Mutations at the interface of a minibinder and the toxin RelE

The starting design is a 73-residue, three-helix minibinder that lies against a mostly helical face of the addiction module toxin RelE from Paenibacillus. All structures and effects on binding described here are computed, and none has been measured.

Target sequence: MYKVEIYEDEYGDSELKDWLRELKRRKNHGIKEARIVLNQIHYCIERIKWEGTYVPGQIAKHIVDDIWELRPDKYRVMFFQVKEGRFILLNHFRKETQKTPPKQIRKAIQLRDDWNKRNH

Starting binder sequence: QNFTDEQVDAAIARVKLFFAQLEALHKYAERTGTEHTKEIIEARHALADGIADLMKKFIGDDRFQDQLSEVLQ

Structure prediction before any mutation:
Amino acid sequence: MYKVEIYEDEYGDSELKDWLRELKRRKNHGIKEARIVLNQIHYCIERIKWEGTYVPGQIAKHIVDDIWELRPDKYRVMFFQVKEGRFILLNHFRKETQKTPPKQIRKAIQLRDDWNKRNH
Amino acid sequence: QNFTDEQVDAAIARVKLFFAQLEALHKYAERTGTEHTKEIIEARHALADGIADLMKKFIGDDRFQDQLSEVLQ
């Protein structure tokens, strides 16, 4: 079974973790959309834990190099595979267009490179 | 959509069963070294798609979403 981790910078901060905490806060205050999105995120993570990247395109898609996007509901979560059996979740964005915005790809690459530098 | 309590309970029970089946399939495939065979890959996809179908059918049901949160966490 694959392991899934969330990127943190050198100070232990993570935009993605902050967003997940905010979704959980909104869910706990009864916001229905936040609960649905969290369930979709957890389900997509479960799929890649069991199947890696051998999943339907509605779950995850390859973008460039080792960068992939997870596709929970109307959101996208960028990730990459570190050596066998590990995925690192990077950044998120809300889907506004059919193609992944170049700025989001550049951010994912920056976070992946930072992760690789510090986990040499 | 208006689902009865019984329909929601049955759907969640089926989701739990699909996850239990996925876990059993994983343990079998790991023990036998068959994780990459076509049969295991296809069986895993079918089980996972069964969960996805239920999540899509019951997406608007608050009871289902609440119980699903507990299963996934």

The binder's second helix runs past target Tyr43, Arg47, Trp50 and Glu51, and its first helix also reaches Trp50. In the loop after the second helix, binder Ile59 rests on target Ile36. The third helix covers target Lys32, Arg35, Ile36, Asn39 and His42. Every mutation below is in the binder, and each variant is compared with the working design, the best one up to that point.

The first variant combines Ile59Arg with Asp66Lys and is predicted to bind more tightly. In the loop, Arg59 keeps the contact with target Ile36 and adds salt bridges to Glu33 and Asp73, despite the target's positive Lys74 nearby. On the third helix, Lys66 lies against target Arg35, where the aspartate made a salt bridge. Binder Asp49 also loses its bridge to target Arg47, while binder His45 and Ser69 gain hydrogen bonds to the target's Tyr54 backbone and Arg35, respectively. The credit cannot be divided, and both mutations enter the working design.

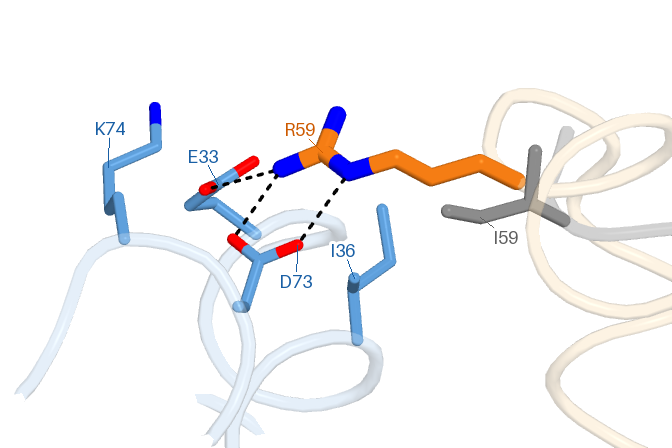
Ile59Arg, with the old side chain in gray, the new one in orange, and target Glu33, Ile36, Asp73 and Lys74 in blue. Here and below, any dashes link polar atoms that lie close in one sampled model; the discussion ignores those that don't recur across predictions.

His26Asn leaves predicted binding about the same. Either side chain reaches target Trp50 from the first helix, so this contact does not seem to need a ring. His26 stays.

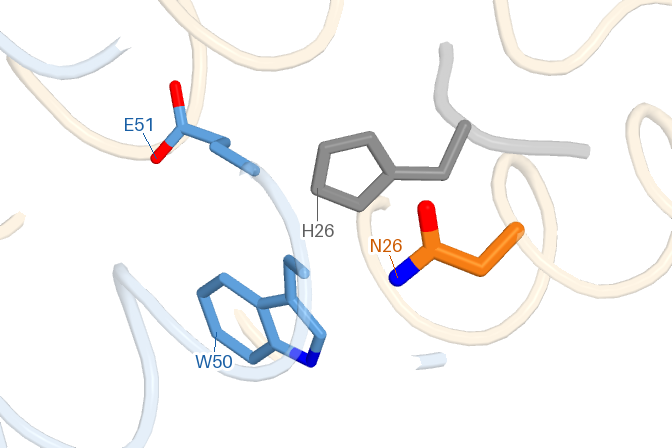
His26Asn beside target Trp50 and Glu51.

With His45Lys and Leu72Val together, the modelled interaction gets weaker. On the second helix, His45 was hydrogen-bonded to the backbone of target Tyr54, whereas lysine finds no lasting partner. At the end of the third helix, valine still meets target Asn39 and His42. Either the lost bond or valine's shorter reach could be responsible, and neither mutation is kept.

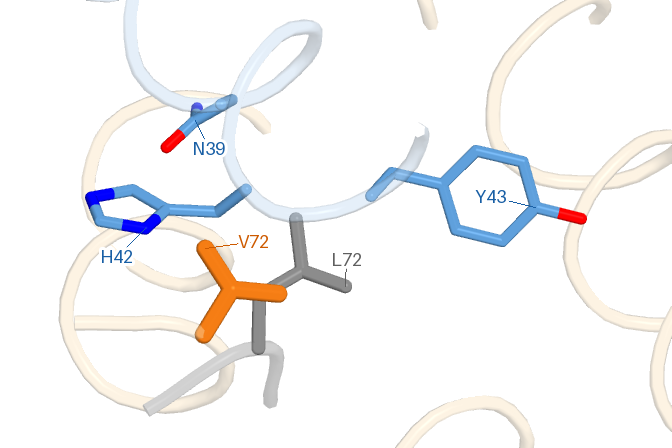
Leu72Val with target Asn39, His42 and Tyr43.

Arg44Tyr with Gln65Met is predicted to weaken binding. Tyr44, on the second helix, touches target Trp50 as well as Glu51. Met65, on the third, keeps the backbone hydrogen bond with target Asn39 but loses glutamine's side-chain bond to it, along with the contact with target Ile36. Losing the amide is a plausible cost, though the pairing leaves the cause open. Both are dropped.

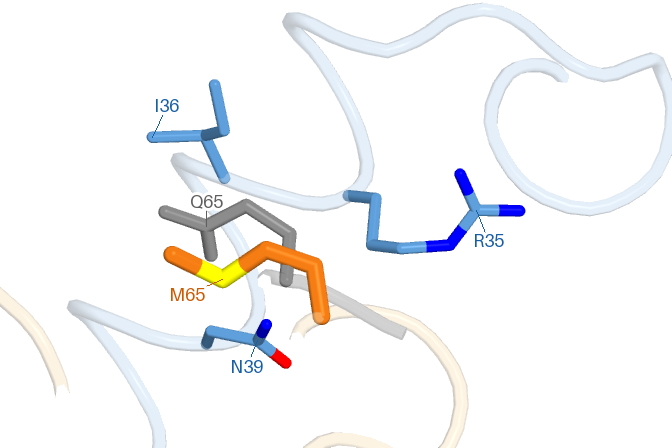
Gln65Met with target Arg35, Ile36 and Asn39.

For Leu72Asp alone, the predicted effect is negative. Leucine lay against target Asn39 and His42, and aspartate holds on to neither. A short, charged side chain probably prefers water to this surface, where leucine could bury some of its hydrocarbon. Leu72 is retained.

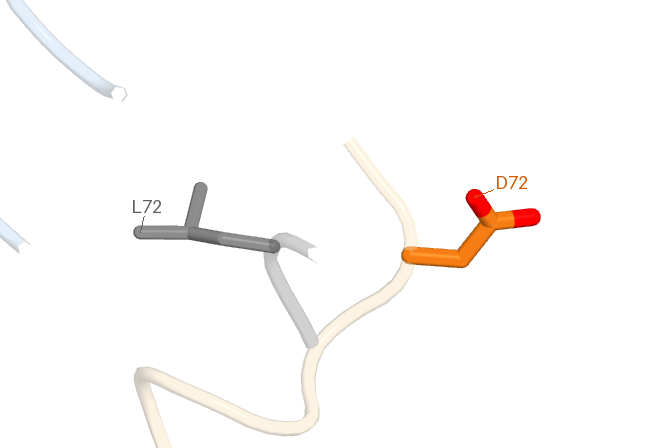
Leu72Asp, with the old binder laid onto the new pose and no target residue close enough to draw.

Asp62Ala plus Ser69Tyr, both on the third helix, makes little difference to predicted binding. Ala62 lets go of target Lys32. Tyr69 trades serine's hydrogen bonds to target Arg35 and Asn39 for broad contact with Lys27, Arg35, Leu38, Asn39 and His42, plus a backbone bond to Asn39. Gains and losses may cancel, and the working design is unchanged.

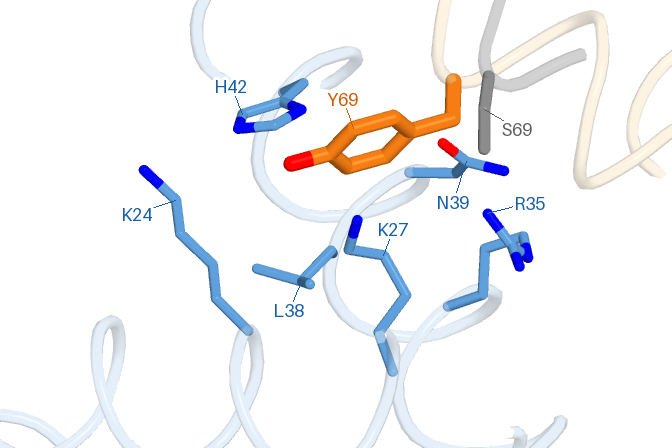
Ser69Tyr among target Lys24, Lys27, Arg35, Leu38, Asn39 and His42.

The variant carrying His36Arg and Arg59Tyr is predicted to bind about as tightly as the working design. Binder position 36 sits in a loop and makes no persistent contact with either side chain. Tyr59 gives up arginine's salt bridges but stays on target Ile36 and hydrogen-bonds to Asp73, which may compensate. Neither is adopted.

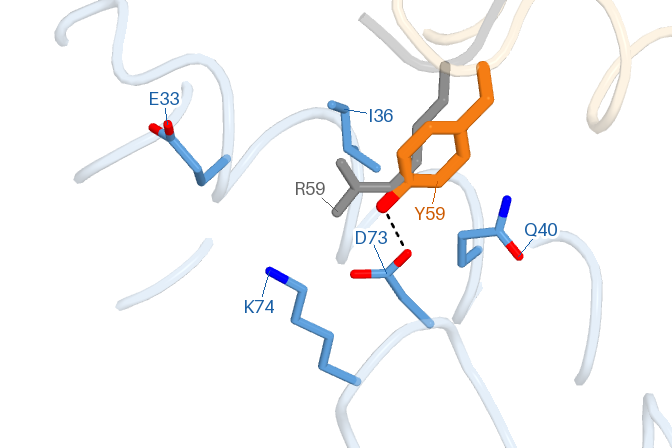
Arg59Tyr with target Glu33, Ile36, Gln40, Asp73 and Lys74.

Gln65Val with Ser69Ala has a strongly negative predicted effect. Val65 still touches target Arg35 and Ile36 and keeps the backbone bond with Asn39, while Ala69 only grazes Arg35 and Asn39. Neither new side chain can form a hydrogen bond, so the likely cost is the polar network around target Asn39. Binder His45 also loses its bond to target Tyr54. The pair is discarded.

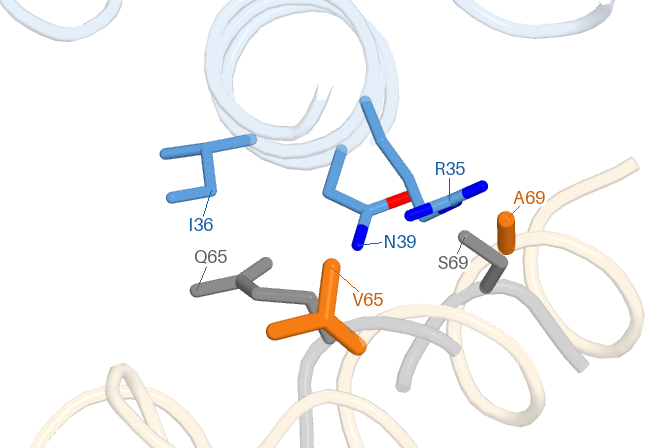
Gln65Val and Ser69Ala facing target Arg35, Ile36 and Asn39.

Arg59Tyr on its own is neutral in the prediction. The salt bridges to target Glu33 and Asp73 give way to contact and a hydrogen bond with Asp73, and the like-charge approach to target Lys74 disappears. The exchange looks even, suggesting that a positive charge is optional here. Arg59 remains.

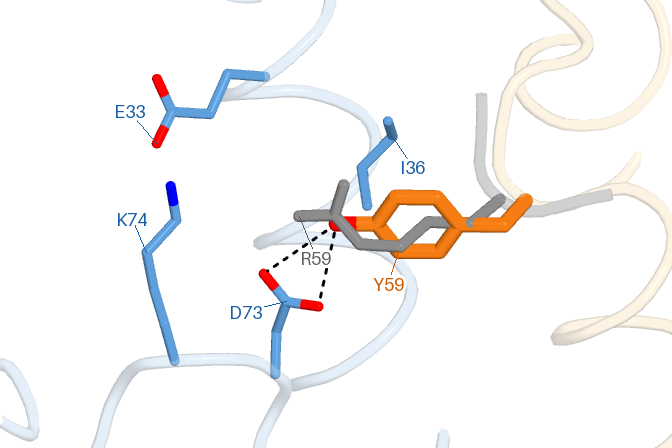
Arg59Tyr near target Glu33, Ile36, Asp73 and Lys74.

With Ala48Leu and Leu68Ile, the modelled interaction gets much stronger. On the second helix, Ala48 touched target Arg47 and made a backbone hydrogen bond with Tyr43. Leucine keeps both and extends to target Trp50 and Glu51, plausibly covering the indole and the aliphatic parts of the charged side chains. Ile68, on the third helix, meets target Asn39 as leucine did. The bridge from binder Asp49 to target Arg47 returns, although the hydrogen bonds to target Tyr54 and Arg35 go. Both mutations are carried forward.

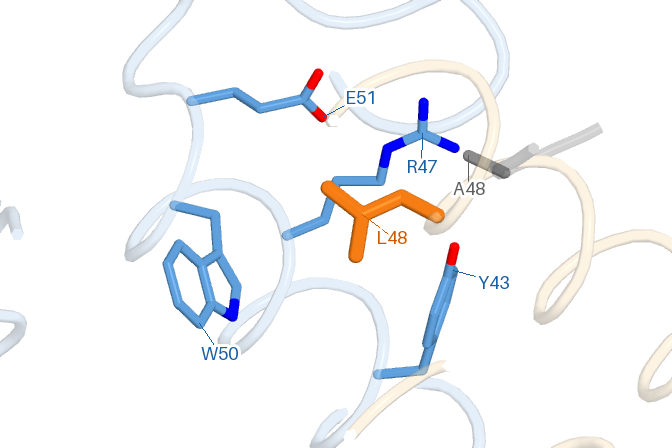
Ala48Leu with target Tyr43, Arg47, Trp50 and Glu51.

Ala24Glu brings no appreciable change in predicted binding. This first-helix position has no stable contact with the target before or after, so the added charge presumably just meets solvent. It is not kept.

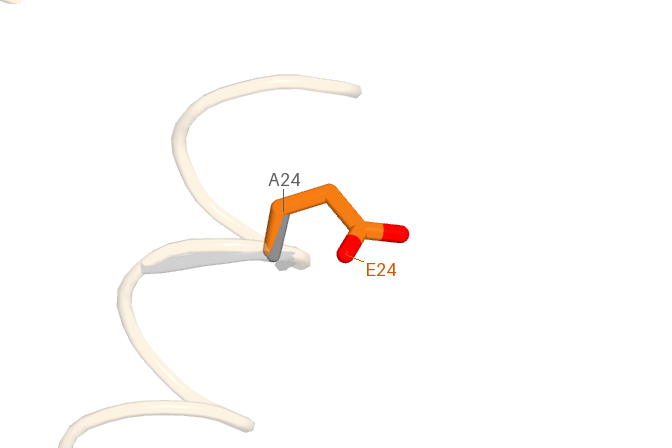
Ala24Glu, with no target residue near enough to draw.

The Leu22Ala variant is predicted to bind more weakly. Leucine reaches target Trp50 from the first helix, whereas alanine hardly gets there, and binder Phe19 also loses contact with target Glu46. Nonpolar cover for the tryptophan appears to matter, and Leu22 stays.

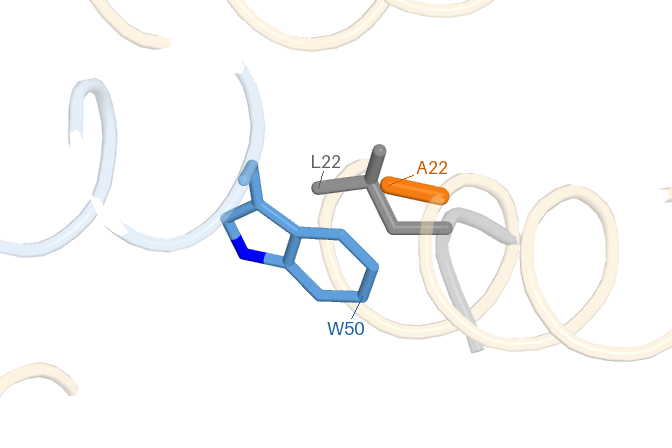
Leu22Ala beside target Trp50.

Combining Arg59Leu and Ser69Tyr leaves the modelled interaction much as it was. Leu59 loses the salt bridge to target Asp73 and only brushes Ile36 and Gln40. Tyr69 replaces a hydrogen bond to target Asn39 with contact across Lys27, Leu38 and Asn39. The ring's added surface may offset the polar losses, and neither mutation is taken up.

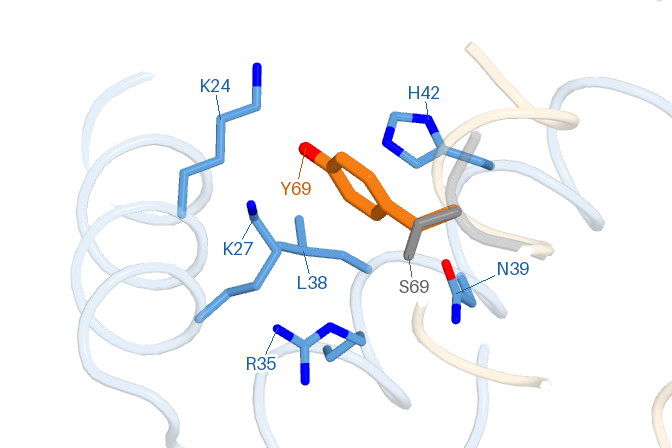
Ser69Tyr alongside target Lys24, Lys27, Arg35, Leu38, Asn39 and His42.

For Leu48Val with Arg59Tyr, the predicted effect is negative. Valine still touches target Arg47 and Glu51 but loses Trp50 and the backbone bond with Tyr43, and binder Asp49 loses its salt bridge. Tyr59 again hydrogen-bonds to target Asp73. Since that mutation was neutral in an earlier working design, suspicion falls on valine, which is shorter than leucine and less suited to a helix. Both are set aside.

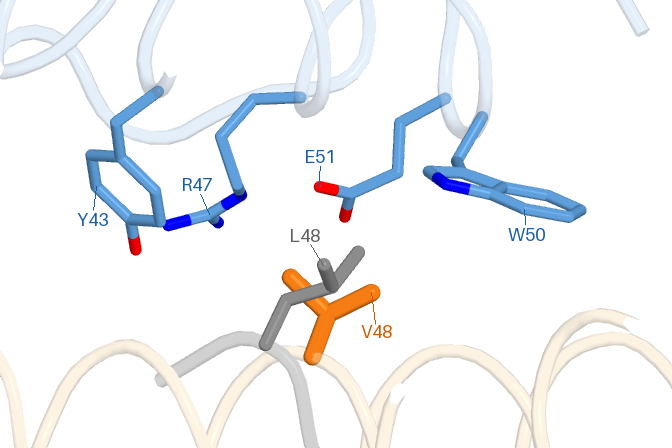
Leu48Val with target Tyr43, Arg47, Trp50 and Glu51.

The reversion Leu48Ala is predicted to weaken binding greatly. Alanine retains the backbone bond with target Tyr43 and the contact with Arg47, but cannot reach Trp50 or Glu51. Because binder Ile68 is still present, this isolates position 48 and points to leucine as the main source of that pair's earlier gain. Leu48 stays.

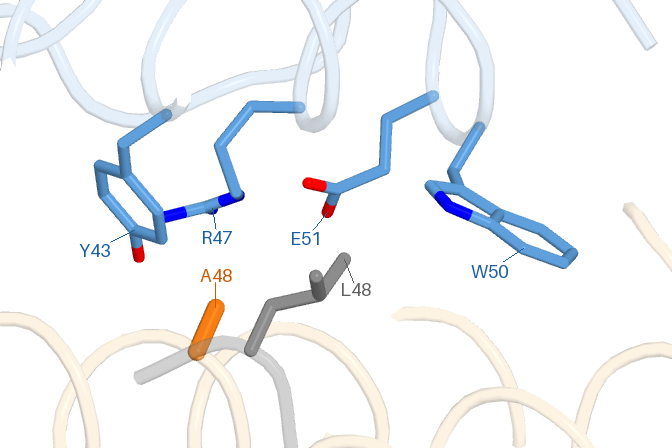
Leu48Ala facing target Tyr43, Arg47, Trp50 and Glu51.

Ala52Tyr is predicted to strengthen binding. From the second helix, tyrosine keeps alanine's contact with target Tyr43 and reaches the target's loop residues Gln58 and Ile59, while binder Phe19 leaves target Glu46. The interface now extends further over that loop, though this alone does not establish the cause. Tyr52 joins the working design.

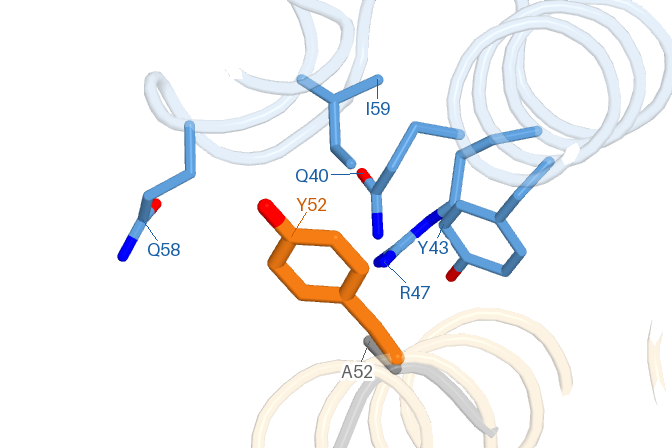
Ala52Tyr among target Gln40, Tyr43, Arg47, Gln58 and Ile59.

With Ile41Leu, predicted binding is essentially unchanged. Isoleucine, on the second helix, rests against target Tyr54, whereas leucine merely skims target Glu51. That contact with Tyr54 seems to contribute little, and Ile41 is left in place.

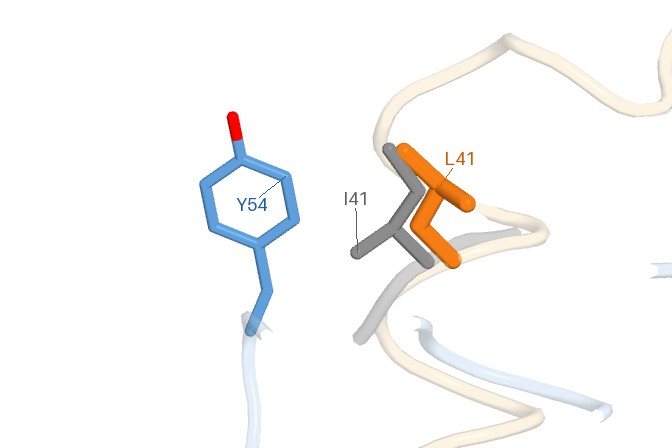
Ile41Leu beside target Tyr54.

The Tyr52Gly variant is predicted to bind about as well as the working design. Glycine gives up the ring's contacts with target Tyr43, Gln58 and Ile59 and makes a backbone hydrogen bond with Tyr43. Binder Phe19 regains target Glu46, and binder His45 no longer leans on target Glu51. The contacts do not readily explain why tyrosine beats alanine yet only matches glycine, and bulk alone cannot be the reason. Tyr52 is retained.

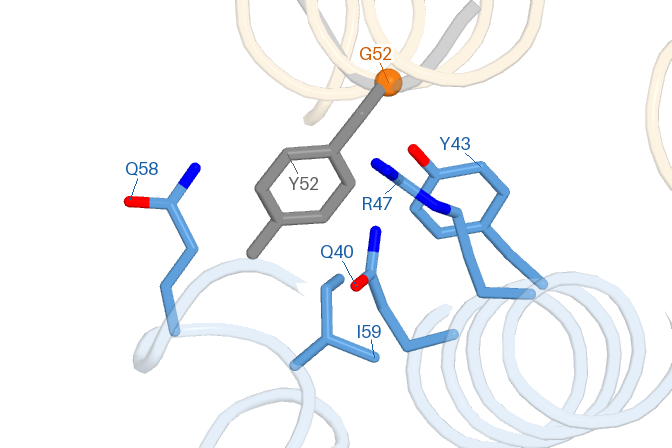
Tyr52Gly with target Gln40, Tyr43, Arg47, Gln58 and Ile59.

With Gln65Trp, the modelled interaction gets much weaker. Tryptophan spreads over target Arg35, Ile36, Asn39 and Gln40 and keeps the backbone bond, but loses the side-chain hydrogen bond to Asn39. Binder Leu22, Met55 and Arg59 also lose their respective contacts with target Trp50, Asn39 and Ile36, as though the ring shifts the binder. The missing amide is common to the methionine, valine and tryptophan variants, making it the likeliest shared cause. Gln65 stays.

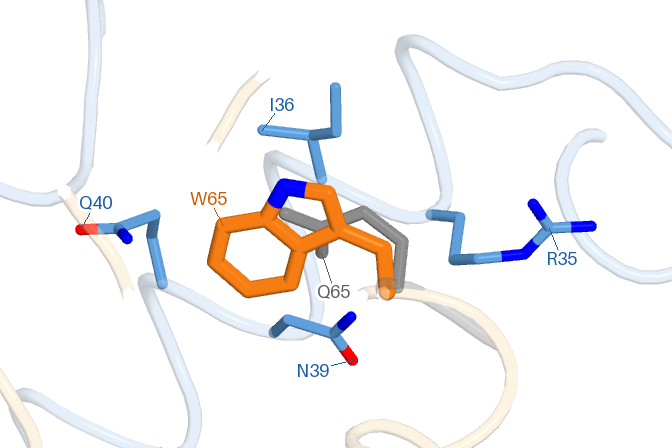
Gln65Trp with target Arg35, Ile36, Asn39 and Gln40.

The best design overall carries Ala48Leu, Ala52Tyr, Ile59Arg, Asp66Lys and Leu68Ile. It is predicted to bind much more tightly than the starting design, and its interface is modelled with confidence.

Final binder sequence: QNFTDEQVDAAIARVKLFFAQLEALHKYAERTGTEHTKEIIEARHALLDGIYDLMKKFRGDDRFQKQISEVLQ

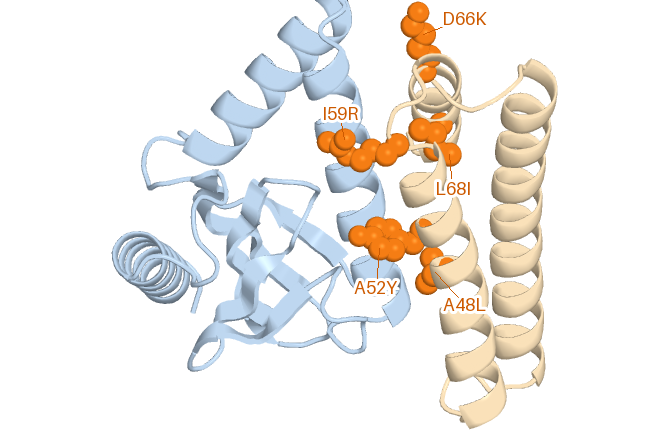
The final complex, with the target in pale blue, the binder in pale orange and side chains that differ from the start as orange spheres.

The predictions favor a binder that holds this target in two places. Around target Trp50 they favor nonpolar side chains long enough to reach the ring, above all leucine at binder position 48, supported by leucine at 22. Around target Asn39 they favor glutamine at binder position 65, with its hydrogen-bonding amide, and leucine at 72 lying against target Asn39 and His42.

Elsewhere the binder has more freedom. Tyrosine at 52 is preferred to alanine, although glycine does about as well as tyrosine. Position 59 accepts arginine or tyrosine, each able to engage target Asp73, and 69 accepts serine or, in the pairs tried, tyrosine. Lys66 and Ile68 have no demonstrated benefit of their own. What the predictions discourage is shortening the leucines at 22 and 48, putting aspartate at 72, and exchanging the amide at 65 for a hydrophobic side chain, even one that touches more of the target.